Target, the bacterial protein Gsr2660: MTHITVDLPETVFSALRKTPDEFAQEMRVAAAIKWYELGQISQSKAAEIAGLSRAEFINALFRYQVSPCQYTEAELARELSDAD
Starting nanobody, the first reference, numbered sequentially from its first residue: QVQLVESGGGLVQAGGSLRLSCTASGRTSSILVTAWFRQAPGKERDRVSAINWDGDGTWYHDSVKGRFTISRDNAKNTVYLQMNSLKPEDTAVYYCAAMTDTDSSSSGEFDYWGQGTQVTVSS

This is the structural model for those sequences.
């Protein structure tokens, strides 16, 4: 188990109306979802990073309006070439 | 494993409506997501909509948002796609697919597919 610490201004939490713990959890989920959406990690690895079961991670994808039906091989190849 | 059967396809005029059904049998408790895909002649299979098996989550491709509604009836192990305001470009074979909690779909692939149902929208 590796622990990481992130320092943020206290005003961030009041603006977002979140406790530090709620913020940290949402940050893990949001990052995992974005990396999954970009095709950088598998659905299972993203769930692990988010600290969620796979089913919970899929529910999070729906909340963020990200497709759980990610790219076919052809779609991924096109996206990578366009990202230049 | 899981078997999927689509129904409800047919011929309809532009502006009309159809409701597709996808009924699952077998080990349905393992299903996490049911999704609709479509494939027009000469084109790749494309995503249409998805629903999680036991929650409120739905997802729609931009080309169908506001016109298509996905829903489910768990008592019947059935997922529906209500298609309104149909356009000729919606013409395709529509496939139902299931993503399960089993090991082989760790990448988020759909392991189980129906045979497809034809939807034809005439102008």
């Amino acid at each position: 188990m590796t622990h990481i610490t992130v320092d943020l201004p206290e005003t961030v939490f009041s603006a977002l109306r979140k406790t530090p713990d709620e913020f940290a959890q949402e940050m893990r989920v949001a990052a995992a979802i974005k990396w999954y959406e970009l095709g950088q990690i598998s659905q299972s690895k993203a769930a692990e990073i988010a600290g969620l079961s796979r089913a919970e991670f899929i529910n999070a994808l729906f909340r963020y309006q990200v497709s759980p039906c990610q790219y076919t091989e052809a779609e991924l190849a096109r996206e990578l070439s366009d990202a230049d | 494993q899981v078997q999927l059967v689509e129904s409800g396809g047919g011929l309809v005029q532009a502006g009309g409506s159809l409701r597709l059904s996808c009924t699952a049998s077998g080990r349905t408790s393992s299903i996490l997501v049911t999704a609709w895909f479509r494939q027009a002649p000469g084109k790749e299979r494309d995503r249409v909509s998805a629903i999680n098996w036991d929650g409120d989550g739905t997802w729609y491709h931009d080309s169908v948002k506001g016109r298509f509604t996905i829903s489910r009836d768990n008592a019947k192990n059935t997922v529906y796609l209500q298609m309104n305001s149909l356009k000729p470009e919606d013409t395709a074979v529509y496939y139902c697919a299931a993503m399960t909690d089993t090991d082989s779909s760790s990448s988020g692939e759909f392991d189980y597919w129906g045979q497809g149902t034809q939807v034809t929208v005439s102008s």
The structures here are computed, and so are the verdicts on binding, which come from scoring the modelled interfaces and not from any measurement.

Problem: In CDR1, leucine 32 to tyrosine; in CDR3, serine 106 to alanine. Does this pair of edits leave predicted binding intact?

Solution: Yes, and it is predicted to improve it, so both edits join the reference. Leu32 lies against the target's Arg54 and Ile58; Tyr32 keeps both and adds Ala55. Ser106 makes backbone hydrogen bonds with the target's Ser44, and Ala106 gives them up for a marginal approach to Gln43. The larger aromatic ring may more than repay that loss, though the edits were not tested apart.

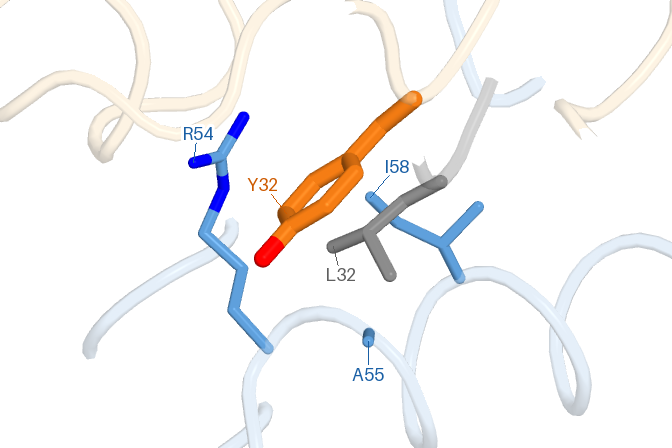
Leucine 32 to tyrosine near the target's Arg54, Ala55 and Ile58, with the old side chain in gray, the new one in orange and the target in blue. Throughout, dashed lines are the polar contacts of just the one model drawn; a bond that most other predictions lack is treated as absent in the text.

Problem: Characterise the effect of alanine 35 to leucine (CDR1) with serine 107 to glycine (CDR3) on predicted binding to the target.

Solution: Unfavourable: binding is expected to suffer, and the reference stands. Ala35 only grazes the target's Cys69, while Leu35 reaches Pro68. Ser107 brushes Ser42, Gln43, Ser44 and Tyr71; Gly107 keeps only Tyr71. The whole binder also shifts, bringing its Glu44 close to the target's Glu73. Two negative charges side by side may be part of the cost.

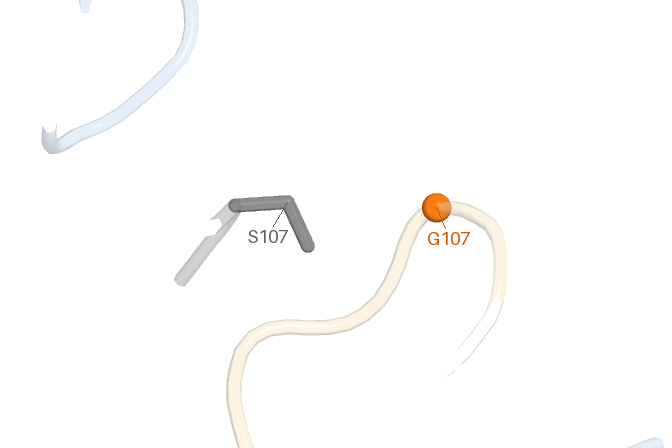
Serine 107 to glycine, with the old binder laid onto the new pose and no target residue close enough to be drawn.

Problem: Serine 107 to alanine and phenylalanine 110 to proline, both in CDR3. Do they undermine what the reference already does well against the target?

Solution: No, the model has them building on it, and both are carried forward. Ala107 still skims Ser42, Gln43 and Tyr71, and Pro110 holds the contact with Cys69 that Phe110 had. The gains lie elsewhere: the side chain of Trp59 hydrogen-bonds to the backbone of the target's Gln65, Met99 reaches Cys69, and Gly108 pairs backbone to backbone with Gln70. Arg47 loses its hold on Cys69. The new polar contacts probably outweigh that, but which edit brings them is unclear.

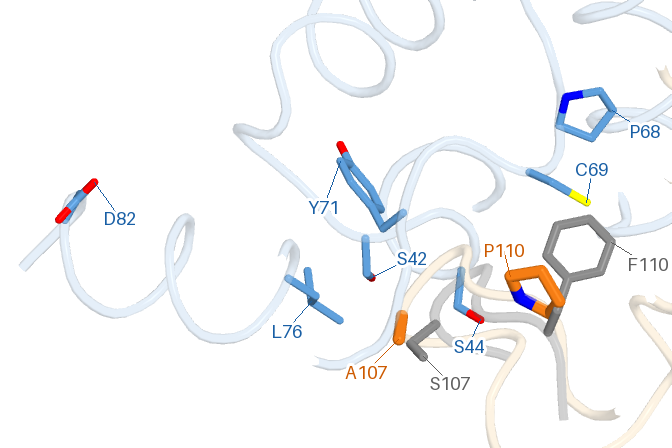
Serine 107 to alanine and phenylalanine 110 to proline, near the target's Ser42, Ser44, Cys69 and Tyr71.

Problem: Kindly let me know what you would expect glycine 108 to histidine and glutamate 109 to phenylalanine, neighbours in CDR3, to do to the strength of binding, if anything.

Solution: Probably weaken it, by the model's account, so neither is kept. Gly108 loses its backbone hydrogen bond with the target's Gln70, and His108 leans on Tyr36, Ser42 and Tyr71 instead. Glu109 sits by Thr72 and the like-charged Glu73; Phe109 covers those two plus Tyr71 and Leu76. More surface is touched, yet the prediction falls, perhaps because two bulky side chains crowd a spot that suits small ones.

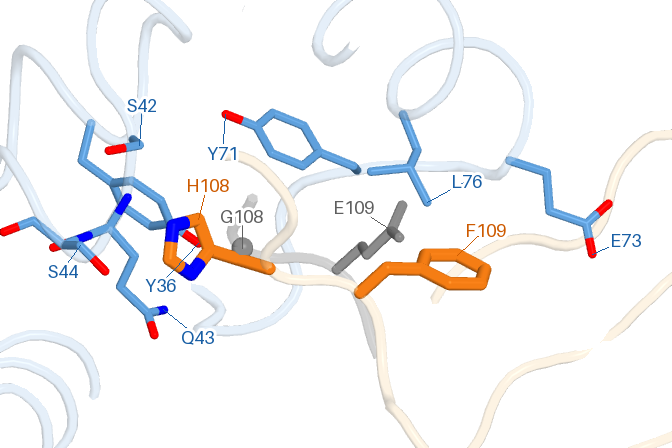
Glycine 108 to histidine and glutamate 109 to phenylalanine, near the target's Tyr36, Tyr71, Glu73 and Leu76.

Problem: Do valine 33 to asparagine (CDR1) and tryptophan 59 to tyrosine (CDR2) leave predicted binding intact?

Solution: No, they are predicted to impair it badly, and the reference is unchanged. Val33 rests on the target's Ile58, Phe62 and Pro68. Trp59 spans Phe62, Gln65, Val66 and Ser67, with a side-chain hydrogen bond to the backbone of Gln65. With the edits, the model cannot place the binder dependably, so no new contacts can be read. A polar asparagine is a likely misfit against such a greasy patch; how much the tyrosine contributes is unknown.

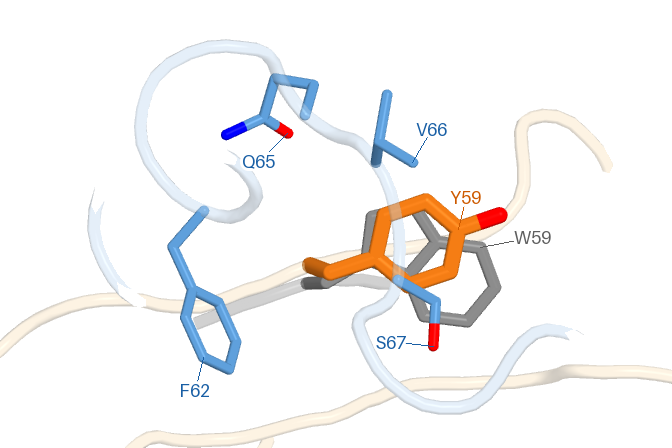
Tryptophan 59 to tyrosine near the target's Phe62, Gln65, Val66 and Ser67.

Problem: Characterise the effect of alanine 106 to valine and glycine 108 to serine, both in CDR3, on predicted binding.

Solution: Unfavourable: binding is modelled as weaker, and the edits are dropped. Ala106 lightly meets the target's Ser42, Gln43 and Ser44, whereas Val106 makes no lasting contact. Gly108 trades its backbone hydrogen bond with Gln70 for side-chain contact with Tyr36 and Gln70. The lost hydrogen bond is a plausible cause, though not an isolated one.

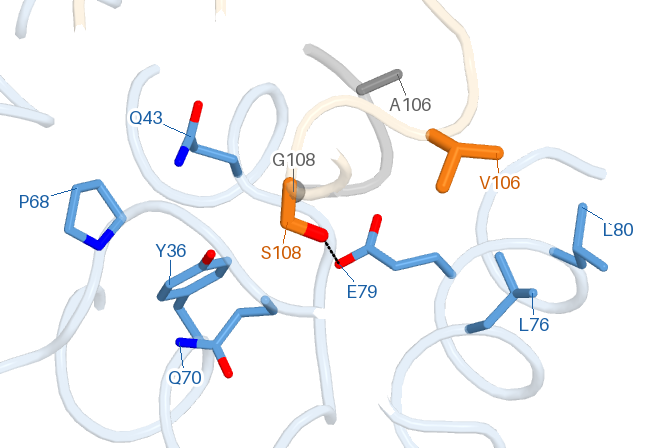
Alanine 106 to valine and glycine 108 to serine, near the target's Tyr36, Gln43 and Gln70.

Problem: Do glycine 57 to tyrosine (CDR2) and alanine 107 to glycine (CDR3) undermine what the reference already does well?

Solution: No, they are predicted to build on it, and both enter the reference. Gly57 merely grazes the target's Phe62; Tyr57 spreads over Asn59, Phe62 and Arg63. Nearby, Trp53 now meets Ala55 and Asn59. Gly107 stays a light neighbour of Tyr36, Gln70 and Tyr71. The added aromatic surface in CDR2 is the likelier source of the gain, although glycine 107 arrived with it.

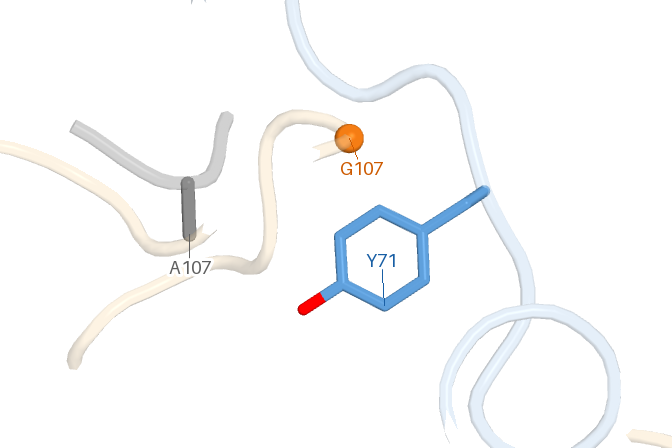
Alanine 107 to glycine near the target's Tyr71, with the old binder laid onto the new pose.

Problem: What would you expect valine 33 to leucine (CDR1) and methionine 99 to isoleucine (CDR3) to do to the strength of binding, if anything?

Solution: Probably weaken it, on the model's reckoning, so the reference keeps Val33 and Met99. Val33 touches the target's Ile58, Phe62, Pro68 and Cys69; Leu33 keeps only Phe62 and Pro68. Met99 spans Gln43, Pro68 and Cys69; Ile99 keeps only Cys69. Pro110 also loses Cys69. Both replacements are still nonpolar, so shape and size probably matter here as well as greasiness.

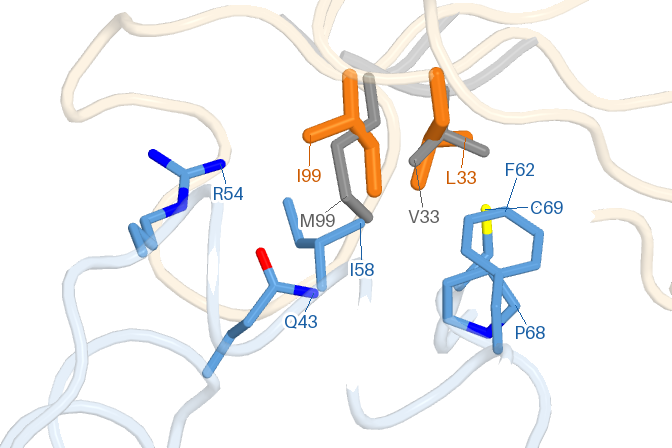
Valine 33 to leucine and methionine 99 to isoleucine, near the target's Gln43, Ile58, Phe62, Pro68 and Cys69.

Problem: Do alanine 50 to isoleucine (CDR2) and aspartate 103 to glycine (CDR3) leave predicted binding intact?

Solution: No, the predicted loss is large, and neither is adopted. Ala50 sits against the target's Phe62, and Asp103 hovers near Ser44 and Arg54. After the edits the modelled pose is no longer trustworthy, so its contacts say nothing. Isoleucine may be too bulky beside Phe62, and glycine removes a negative charge near a positive arginine; either could be to blame.

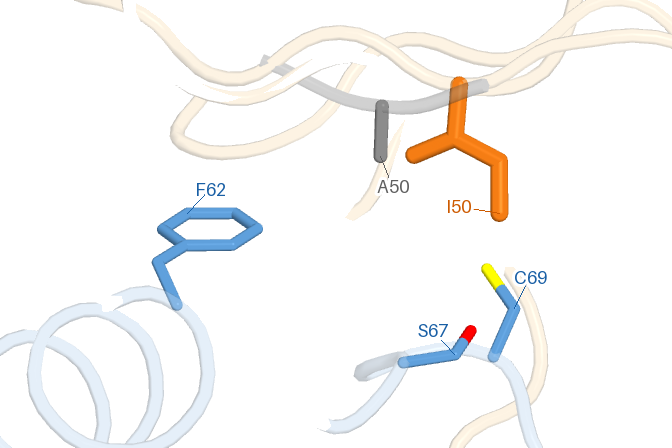
Alanine 50 to isoleucine near the target's Phe62, Ser67 and Cys69.

Problem: Characterise the effect of isoleucine 51 to leucine (CDR2) and aspartate 103 to proline (CDR3) on predicted binding.

Solution: Unfavourable, and strongly so: binding is predicted to drop far, and the reference stays put. Residue 51 grazes the target's Phe62 before and after. Pro103 lies against Arg54 but cannot offer aspartate's charge. Elsewhere, Val33 loses Ile58, Asn52 loses its hydrogen bond to Asn59, and Trp53 loses Ala55. The missing negative charge is a reasonable suspect, since the direct contact of residue 51 hardly changes.

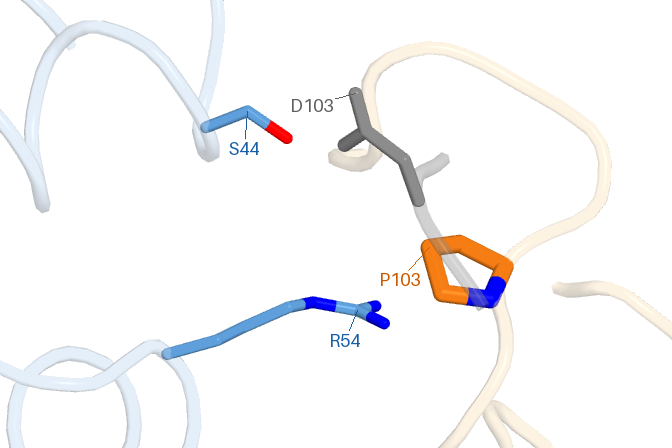
Aspartate 103 to proline near the target's Ser44 and Arg54.

Problem: Do methionine 99 to aspartate and glutamate 109 to tyrosine, both in CDR3, undermine what the reference does well?

Solution: Yes, the model expects them to undermine it, and they are set aside. Asp99 gains a salt bridge with the target's Arg54 but abandons Gln43, Pro68 and Cys69. Tyr109 widens Glu109's contact with Tyr71 to include Thr72, Glu73 and Leu76. Meanwhile Thr102 loses its backbone hydrogen bond to Arg54. One new charge pair probably does not repay the lost nonpolar contact of methionine.

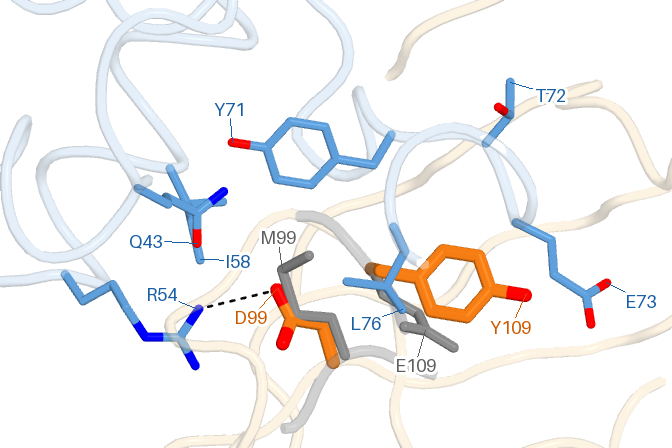
Methionine 99 to aspartate and glutamate 109 to tyrosine, near the target's Arg54, Tyr71, Thr72 and Leu76.

Problem: What would you expect tryptophan 59 to methionine (CDR2) and glutamate 109 to methionine (CDR3) to do to the strength of binding, if anything?

Solution: Probably nothing: the prediction is about level, and the reference is retained. Met59 still covers the target's Phe62, Gln65, Val66 and Ser67 and adds Pro68, but loses Trp59's hydrogen bond to the backbone of Gln65. Met109 extends from Tyr71 to Glu75, Leu76 and Glu79. Gains and losses may simply cancel, with methionine long and nonpolar enough to keep the surface covered.

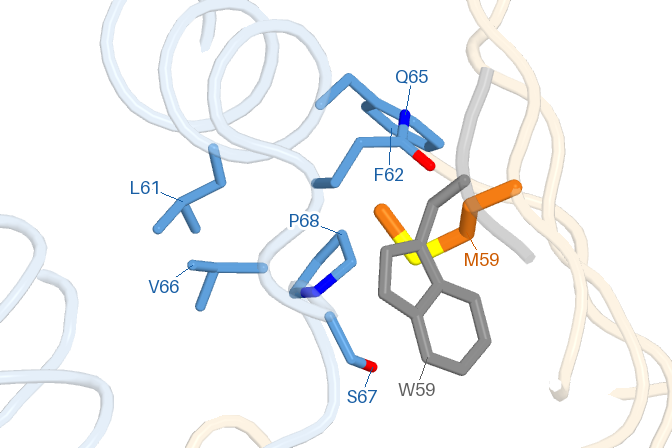
Tryptophan 59 to methionine near the target's Phe62, Gln65, Val66, Ser67 and Pro68.

Problem: Do valine 33 to alanine (CDR1) and glycine 108 to serine (CDR3) leave predicted binding intact?

Solution: No, they are predicted to impair it severely, so the reference is unaltered. Ala33 holds only the target's Phe62, losing Ile58, Pro68 and Cys69. Ser108 does form a backbone-to-backbone hydrogen bond with Gln70, where Gly108 had only light contacts. The smaller side chain at 33 probably leaves the nonpolar patch underfilled, though serine 108 may add to the harm.

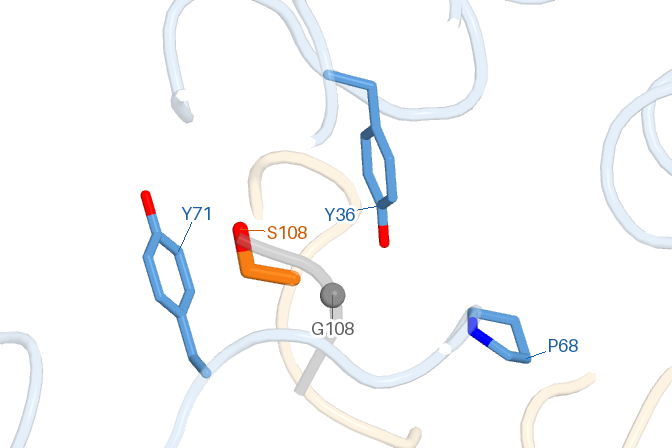
Glycine 108 to serine near the target's Tyr36, Pro68 and Tyr71.

Problem: Characterise the effect of tyrosine 32 to phenylalanine (CDR1) and tyrosine 57 to asparagine (CDR2) on predicted binding.

Solution: Unfavourable: weaker binding is predicted, and both tyrosines stay. Phe32 keeps the target's Ile58 but swaps Ala55 for Arg54. Asn57 gains a hydrogen bond to Asn59 and still meets Phe62, but drops Arg63. Trp53 loses Ala55 and Asn59 as well. The small polar asparagine likely covers too little surface, while the share owed to phenylalanine is open.

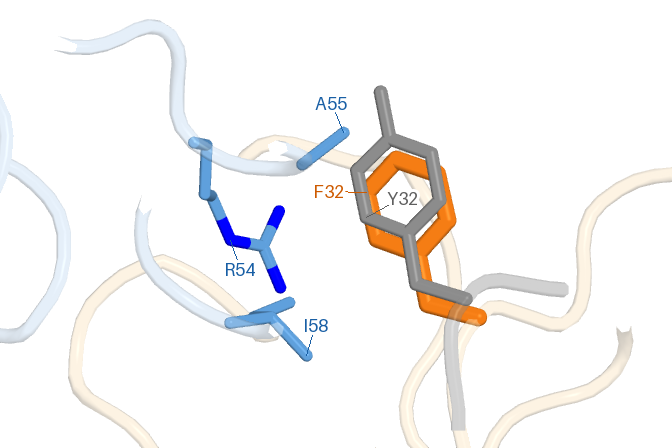
Tyrosine 32 to phenylalanine near the target's Arg54, Ala55 and Ile58.

Problem: Do valine 33 to threonine (CDR1) and aspartate 101 to asparagine (CDR3) undermine what the reference does well?

Solution: Yes, and heavily, according to the model; neither is taken up. Thr33 only skims the target's Ile58, Phe62 and Pro68, and Cys69 is lost. Asp101 passes near Arg54, but Asn101 has no stable partner. Thr102's backbone hydrogen bond to Arg54 also goes. Threonine is close to valine in size, so its polarity is a likely handicap, and the lost charge at 101 may matter too.

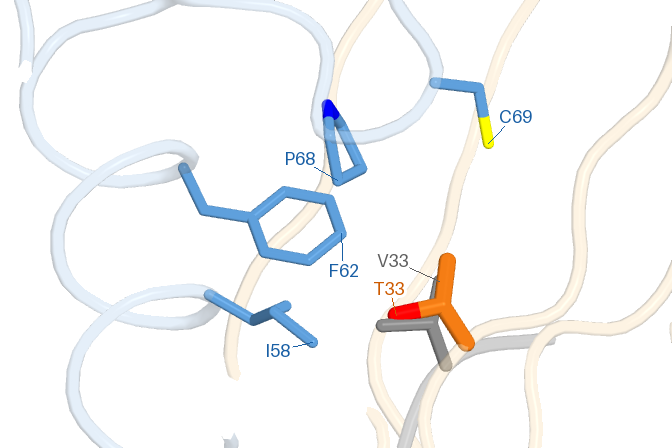
Valine 33 to threonine near the target's Ile58, Phe62, Pro68 and Cys69.

Problem: What would you expect alanine 35 to isoleucine (CDR1) and threonine 100 to aspartate (CDR3) to do to the strength of binding, if anything?

Solution: Probably weaken it, the prediction says, and the reference holds. Ile35 grazes the target's Cys69 just as Ala35 does, and residue 100 keeps its backbone hydrogen bond to Arg54. Arg47 exchanges Gln70 for a side-chain hydrogen bond to the backbone of Cys69. These contacts do not really explain the drop.

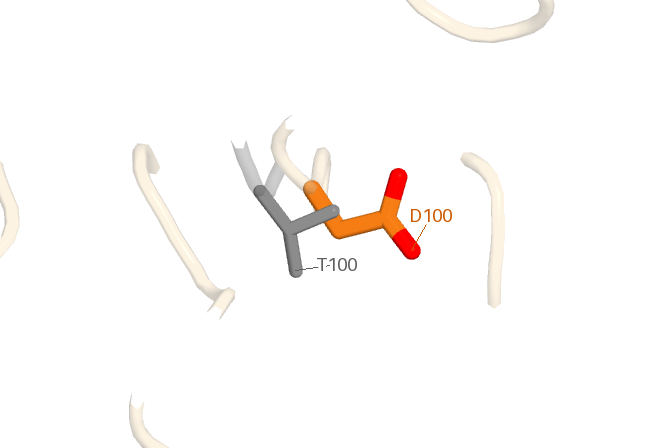
Threonine 100 to aspartate, with no target residue close enough to be drawn.

Problem: Do asparagine 52 to serine and tyrosine 57 to phenylalanine, both in CDR2, leave predicted binding intact?

Solution: No, binding is predicted to weaken, and the reference is kept. Ser52 still meets the target's Phe62 but loses Asn52's hydrogen bond to Asn59. Phe57 keeps Asn59 and Phe62 but not Arg63. Contacts from Tyr32 and Trp53 to Ala55, and from Val33 to Ile58, vanish too. The lost polar reach of both side chains may be the reason.

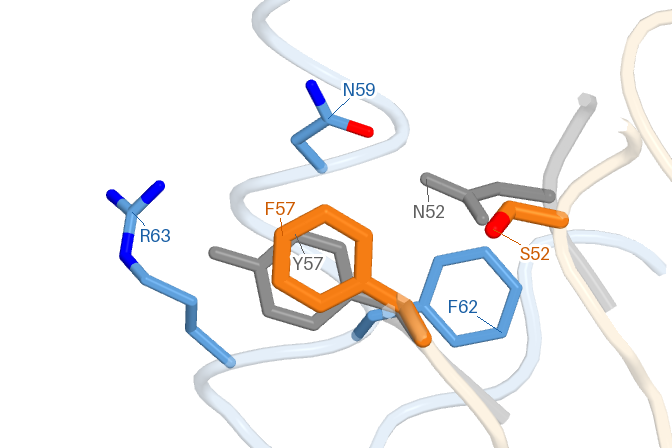
Asparagine 52 to serine and tyrosine 57 to phenylalanine, near the target's Asn59, Phe62 and Arg63.

The best design is therefore the reference set by glycine 57 to tyrosine and alanine 107 to glycine. It differs from the start by Tyr32, Tyr57, Ala106, Gly107 and Pro110, and is predicted to bind far better, with moderate confidence in its interface.

Best design: QVQLVESGGGLVQAGGSLRLSCTASGRTSSIYVTAWFRQAPGKERDRVSAINWDGDYTWYHDSVKGRFTISRDNAKNTVYLQMNSLKPEDTAVYYCAAMTDTDSSAGGEPDYWGQGTQVTVSS

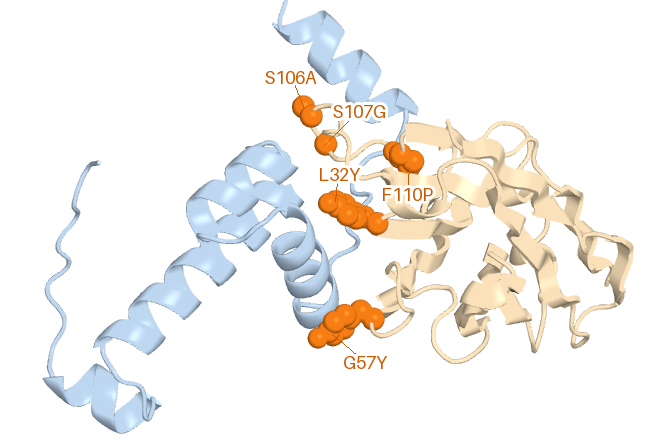
The whole final complex, with the target in pale blue, the binder in pale orange and the side chains that differ from the start as orange spheres.

What does this target want from a binder? The predictions favor a nonpolar core over its Ile58, Phe62, Pro68 and Cys69. Valine 33 is central: asparagine, alanine, threonine and leucine all came out worse, each alongside another edit. Methionine 99 does better than isoleucine or aspartate in the same way. Around that core, tyrosines at 32 and 57 add aromatic cover, and Asn52 offers a hydrogen bond to the target's Asn59. At 59, a broad side chain seems to be needed; tryptophan serves, and methionine may do as well.

Small residues look safest at 50, 106 and 108, where every bulkier choice fared worse, always with a partner edit. Position 107 is less clear, since glycine appears in both a weaker and a stronger design. Near the target's Arg54, keeping aspartates 101 and 103 seems prudent. Above all, avoid polar or undersized side chains at 33, and do not assume that more contact means better predicted binding: larger aromatics at 109 touched more of the target, yet their designs scored lower.